Side-chain recognition between a minibinder and a GIY-YIG protein

The target is a GIY-YIG domain-containing protein, of which this sequence may represent a single domain: METYSVYIITNKPKGVLYIGVTKDLKRRIRQHKNKVHPTTFSARYNLNILVYFENHEEKESALLREKRIKKWNRDWKVELIEKTNPNWEDLISEIK

Its binding site combines aliphatic and aromatic side chains with several lysines and arginines, drawn from strands, loops and helices. The starting binder has 63 residues: QMSRDERERAAMRRKLVRDFMALLRKGNFEAARDILEHGEFADEQKAWMRRKLKKYERLFANQ

Co-folded model of the target and the binder:
């Protein structure tokens, strides 16, 4: 069974937001934290705190969701995060 | 506090624009495009940044 995660990372509470999708969330977040790709936007601006994620059984569903969230204004992205994570805690330990 | 958070976000947007312009002057259009695509800018600001990106790409192509 494959799981696709749509996720949001930031540099600090209410900071810069980056939305991504991956098949392996734990590995992806470790890559962000270790700056494996140092020239990317997330590495350059220190975006490595996982503040939101949701799982999808199908790749197309995850990709569509990612596209929709990317187009939202910031207030909607913040509302999505704060609905389940009002304190902007790093959720890395909650990844199964 | 909400006003402190708003000030910090505005400061980050200004930093992103400064970084964008510096990258354009160096000819690093890949990194400049990254800022434009992932930064949170108003539509008018994005349009301005896109115009600057095109201008600098043309300048470097003519060198």

All structures and binding changes described here are computed, not measured. Each variant is made from, and compared with, the current lead, the best design up to that point. Substitutions are always in the binder.

1. E40D shortens a loop glutamate that lies against target R74 and forms salt bridges with target R74 and K77. Predicted affinity is about unchanged, and the starting design remains the current lead. Aspartate keeps both bridges, which suggests that either acid suffices here, although binder D34 loses a hydrogen bond to the backbone of target F41.

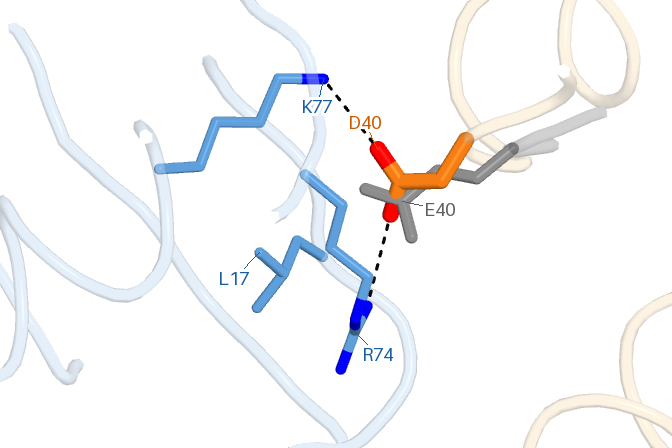
E40D beside target L17, R74 and K77, with the old side chain gray, the new one orange and target residues blue. Only one of the repeated predictions is pictured each time, with dashes for its possible hydrogen bonds; a bond that most other predictions lack is treated as absent in the text.

2. K15G+D19V+I35L alters three neighbors of target Y45: in helix 1, K15 grazes it and D19 hydrogen-bonds to it, while I35 meets it from helix 2. Once these substitutions are introduced, the binder is predicted to be weaker, and they are dropped. No reliable pose emerges. The loss of a hydrogen-bond acceptor or a helix loosened by glycine could contribute.

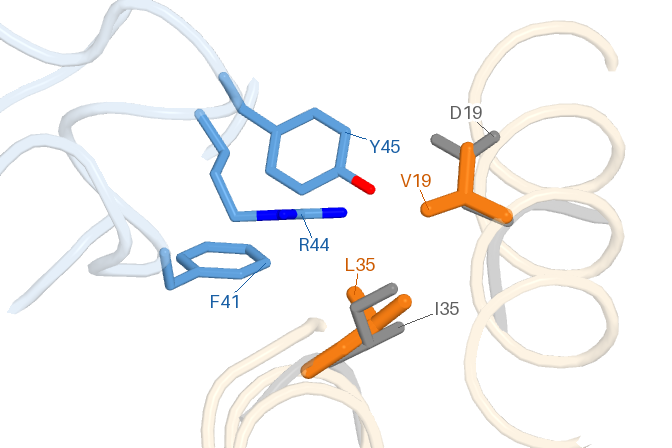
D19V and I35L laid onto the earlier pose, near target F41, R44 and Y45.

3. E40Y puts an aromatic ring in place of the loop acid that pairs with target R74 and K77. Set against the current lead, this variant is a weaker predicted binder and is not kept. Its placement is uncertain, but a neutral ring probably cannot make up for two salt bridges.

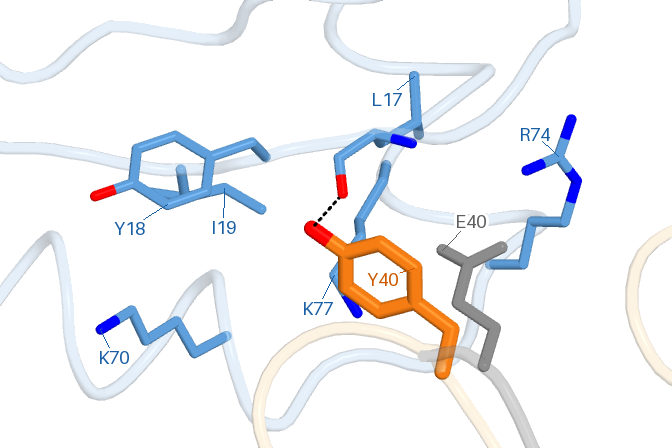
E40Y among target L17, Y18, I19, K70, R74 and K77.

4. M12W+H38Q+E40L changes a helix 1 contact with target V16, a helix 2 contact with target Y18 and F41, and the loop acid. In the prediction the combination seems to hurt, and it is set aside. Without a dependable pose, the effects of added bulk, a missing histidine ring and lost charge cannot be separated.

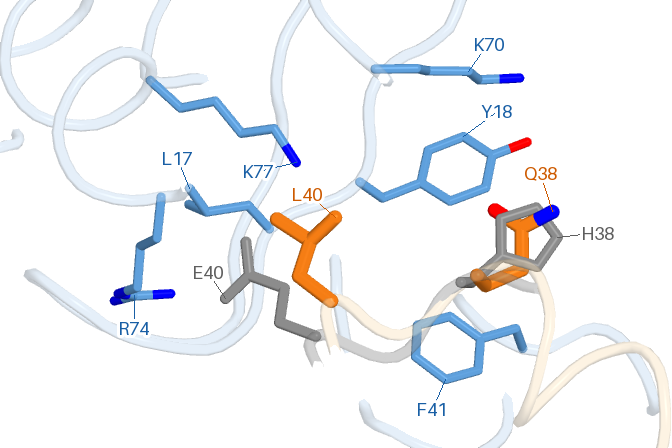
E40L and H38Q laid onto the earlier pose, near target Y18, F41, R74 and K77.

5. L23P replaces a helix 1 leucine that only brushes target R44. The substitution is estimated to diminish binding, so leucine stays. The complex is poorly defined. Because the original contact is so slight, the likelier cause is that proline, lacking an amide hydrogen, disrupts the helix.

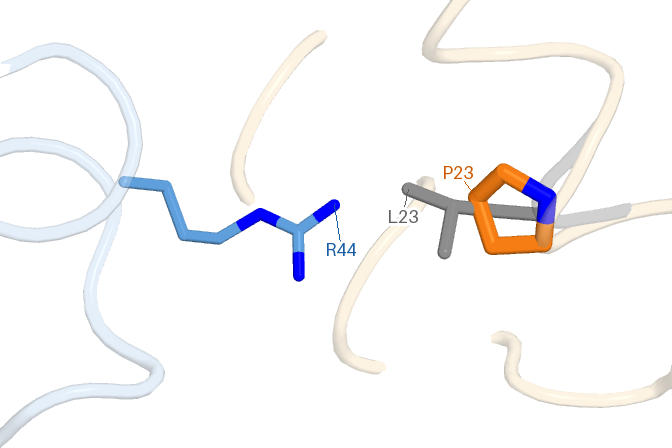
L23P laid onto the earlier pose, beside target R44.

6. M12Y exchanges the helix 1 methionine that rests on target V16. Predicted binding drops, and methionine is retained. No convincing arrangement is found, perhaps because a rigid ring fits poorly where a flexible chain can adapt.

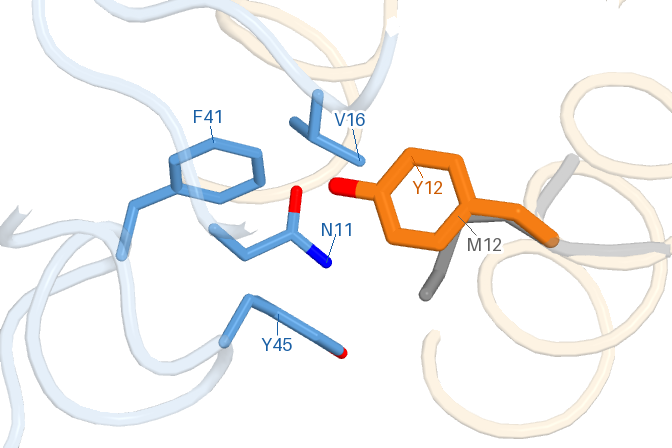
M12Y laid onto the earlier pose, near target N11, V16, F41 and Y45.

7. E40H places histidine at the loop position that bridges to target R74 and K77. Computed affinity declines, leaving the current lead in place. The pose is unreliable, but histidine is mostly neutral, so lost charge pairing is again a reasonable inference.

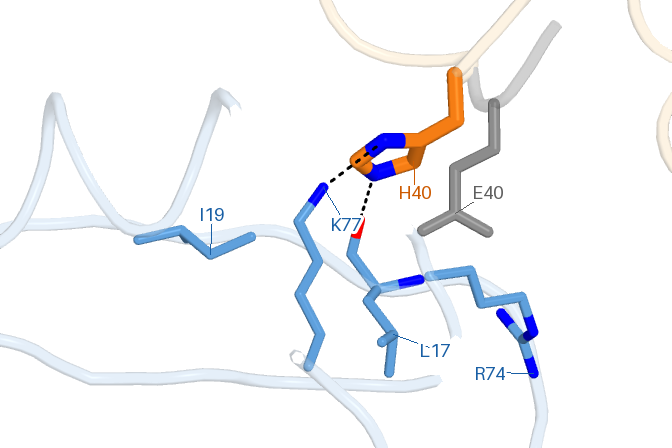
E40H with target L17, I19, R74 and K77.

8. E8A+D19N+L23F alters three helix 1 contacts: a salt bridge to target K12, a hydrogen bond to target Y45 and a faint touch on target R44. With these substitutions the binder becomes weaker in the prediction, and none is kept. It cannot be placed with confidence. Removing two acids that face a basic surface may be responsible, though the phenylalanine could also matter.

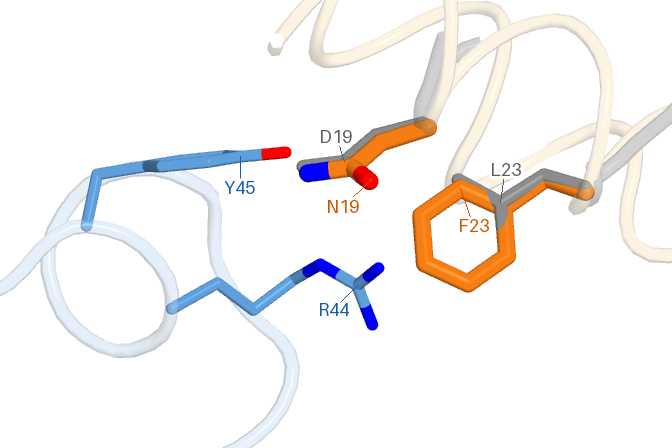
D19N and L23F laid onto the earlier pose, near target R44 and Y45.

9. D5E lengthens a helix 1 acid that lies against target K14 and forms a salt bridge with it. This variant is a stronger predicted binder than the current lead and replaces it. The bridge persists, while the packing against target K14 and the hydrogen bond from binder D34 to target F41 disappear. Longer reach may ease the ion pairing, but the contacts do not explain the gain.

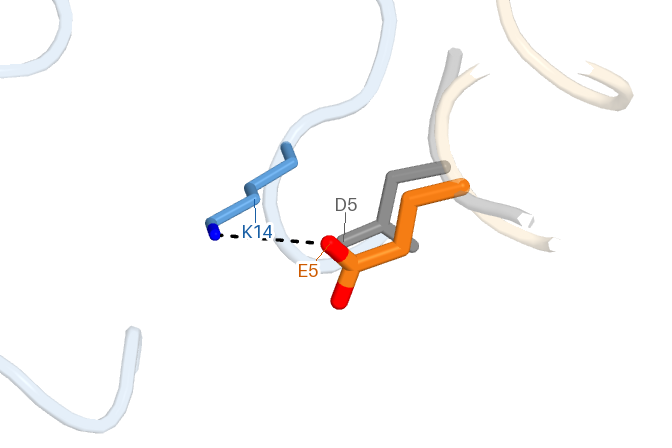
D5E beside target K14.

10. R9G+D34P+E40Q replaces a helix 1 arginine pressed against the like-charged target R74, a helix 2 aspartate skimming target F41, and the loop acid. The change appears to harm predicted binding and is discarded. G9 makes no lasting contact, and P34 rests on target F41. Q40 touches target L17, R74 and K77 and hydrogen-bonds to the last, but its salt bridges are gone, as is one from binder E37 to target K70. Lost ion pairs and two poor helix formers plausibly outweigh any relief from repulsion.

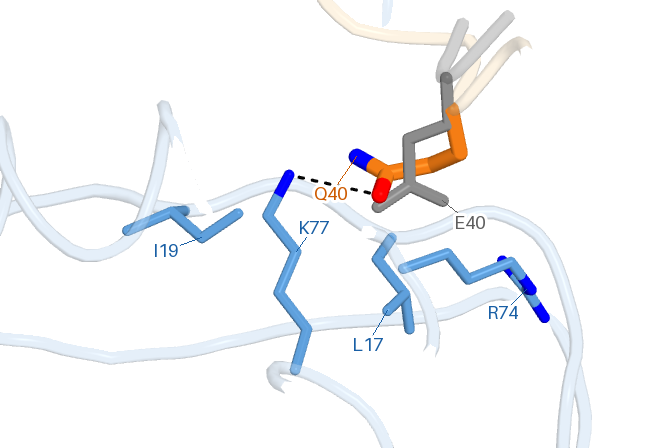
E40Q with target L17, I19, R74 and K77.

11. G39F adds a side chain to a loop glycine that hardly reaches target F41. It is estimated to boost binding and joins the current lead. The ring settles against target Y18 and L47, probably burying nonpolar surface that glycine cannot cover. The pose also shifts: binder R9 gains contacts with target G15, V16 and the K14 backbone, while binder H38 leaves target F41 and binder E37 loses its bridge to target K70.

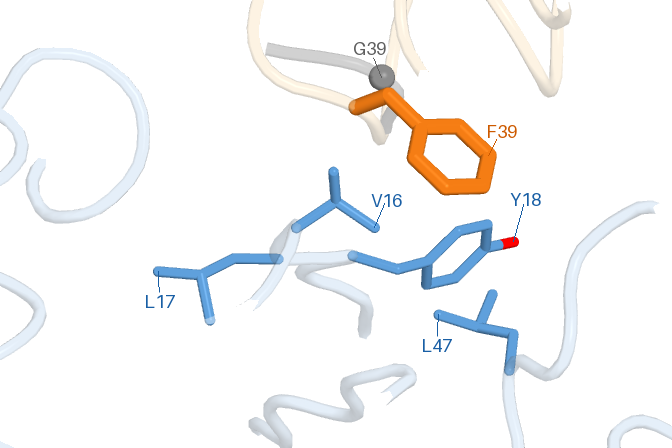
G39F near target V16, L17, Y18 and L47, with the old binder laid onto the new pose.

12. E8D+E40D shortens two acids, one in helix 1 paired with target K12, the other in the loop, touching target L17 and bridging to target R74 and K77. Predicted binding rises, and both are carried forward. D8 keeps its bridge. D40 bridges only to target R74 but gains hydrogen bonds to the backbone of target L17, and binder F39 now reaches target Y45. The loop may fit the target strand more closely with F39 present, although E40D alone is neutral in the starting design and neither substitution is isolated here.

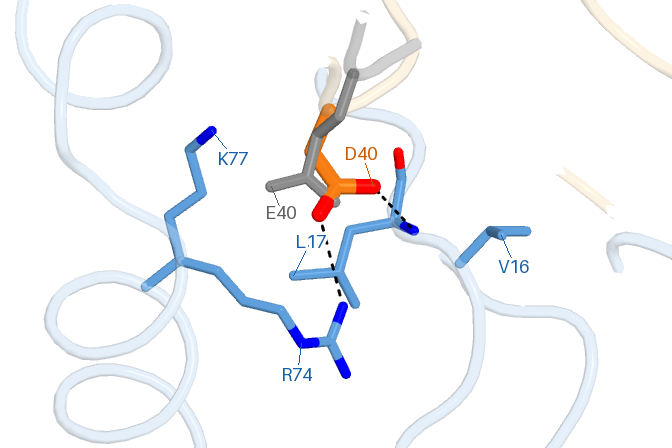
E40D with target V16, L17, R74 and K77.

13. E5D+R9L+E30L changes the acid lying on target K14, the arginine touching target K14, G15 and R74, and a helix 2 glutamate with no stable target contact. Predicted affinity improves, making this the current lead. D5 stays on target K14 and bridges to target K12, L9 lies against target V16 and R74, and L30 remains off the interface. Trading repulsion for nonpolar contact at position 9 is a plausible cause, but the gain belongs to the set.

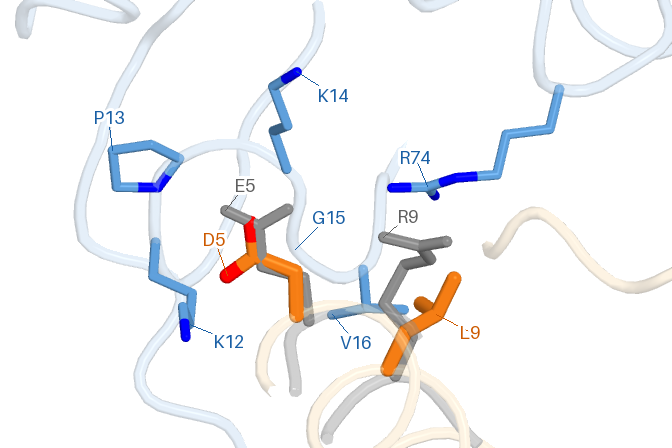
R9L and E5D with target K12, P13, K14, G15, V16 and R74.

14. L16Y+D19E enlarges two helix 1 residues: L16 sits against target Y45, while D19 hydrogen-bonds to that tyrosine and bridges to target R44. Once both are introduced, the binder is predicted to be far weaker, and the pair is rejected. No trustworthy pose remains. Since charge is conserved, crowding around target Y45 is a likely explanation.

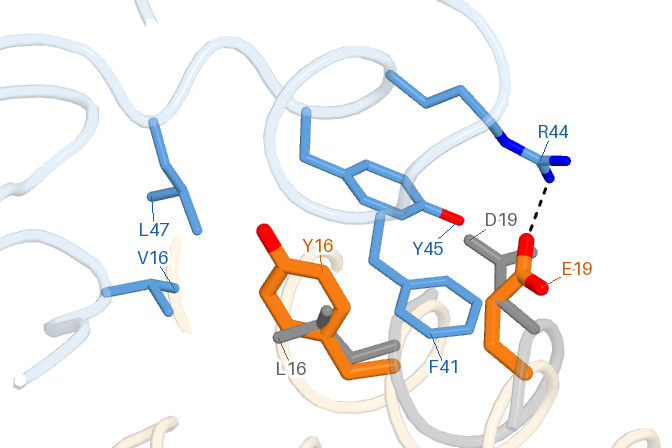
L16Y and D19E laid onto the earlier pose, near target V16, F41, R44, Y45 and L47.

15. K15V+F41L+W48F replaces a helix 1 lysine lying against target R44 and Y45, along with two binder aromatics, in the loop and helix 3, that make no persistent target contact. The variant is a stronger predicted binder and becomes the current lead. V15 just grazes target Y45, and the other two stay off the interface. Less repulsion may help, as K15 is gone and binder K46 leaves target K77. However, binder R18 now approaches target R44, and changes within the binder's fold could also count.

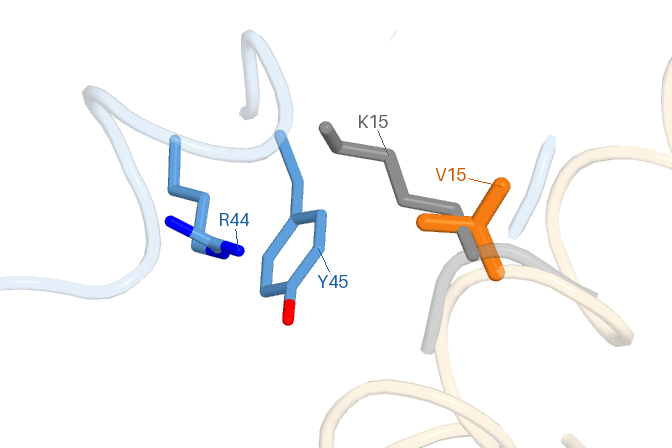
K15V beside target R44 and Y45.

16. L9R+A31S+F39G changes the leucine on target V16 and R74, a helix 2 alanine lightly touching target F41, and the loop ring that contacts target V16, Y18, Y45 and L47. The change seems to hurt predicted binding greatly and is not adopted. The binder has no well-defined position. Removing the ring and restoring a positive charge near target R74 are both plausible causes.

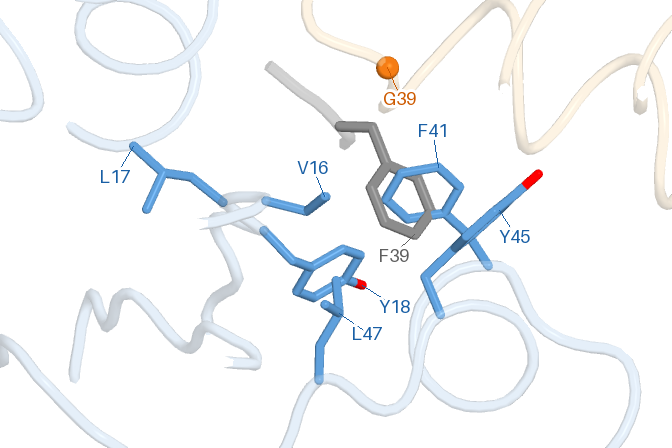
F39G laid onto the earlier pose, near target V16, Y18, Y45 and L47.

The best design is variant 15, which carries E8D+R9L+K15V+E30L+G39F+E40D+F41L+W48F. Its interface is confidently modelled, and it is predicted to bind far better than the starting design. Its sequence is: QMSRDERDLAAMRRVLVRDFMALLRKGNFLAARDILEHFDLADEQKAFMRRKLKKYERLFANQ

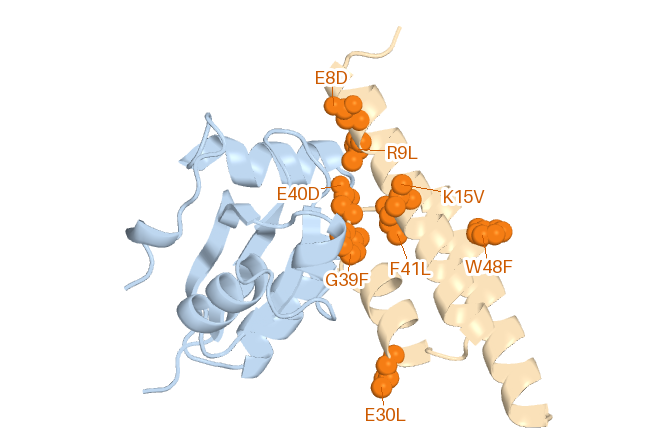
The final complex, with the target pale blue, the binder pale orange and side chains that differ from the start as orange spheres.

The predictions favor a binder that covers the target's nonpolar patch and meets its basic residues with acids. Phenylalanine at binder position 39, against target V16, Y18, Y45 and L47, has the support of a single substitution. Binder L9, M12, L16 and I35 extend that nonpolar face, while binder H38 and D40 hydrogen-bond to the strand backbone at target I19 and L17. Position 40 favors an acid facing target R74, since every variant with a neutral residue there fares worse. Aspartates at positions 8 and 19 pair with target K12 and R44, and successive leads carry either acid at position 5, beside target K14.

The predictions disfavor large aromatics at binder position 12, proline at position 23 in helix 1, and enlarging positions 16 and 19 together. They also lean against positive charges at positions 9 and 15, near target R74 and R44, although that evidence comes only from combined substitutions.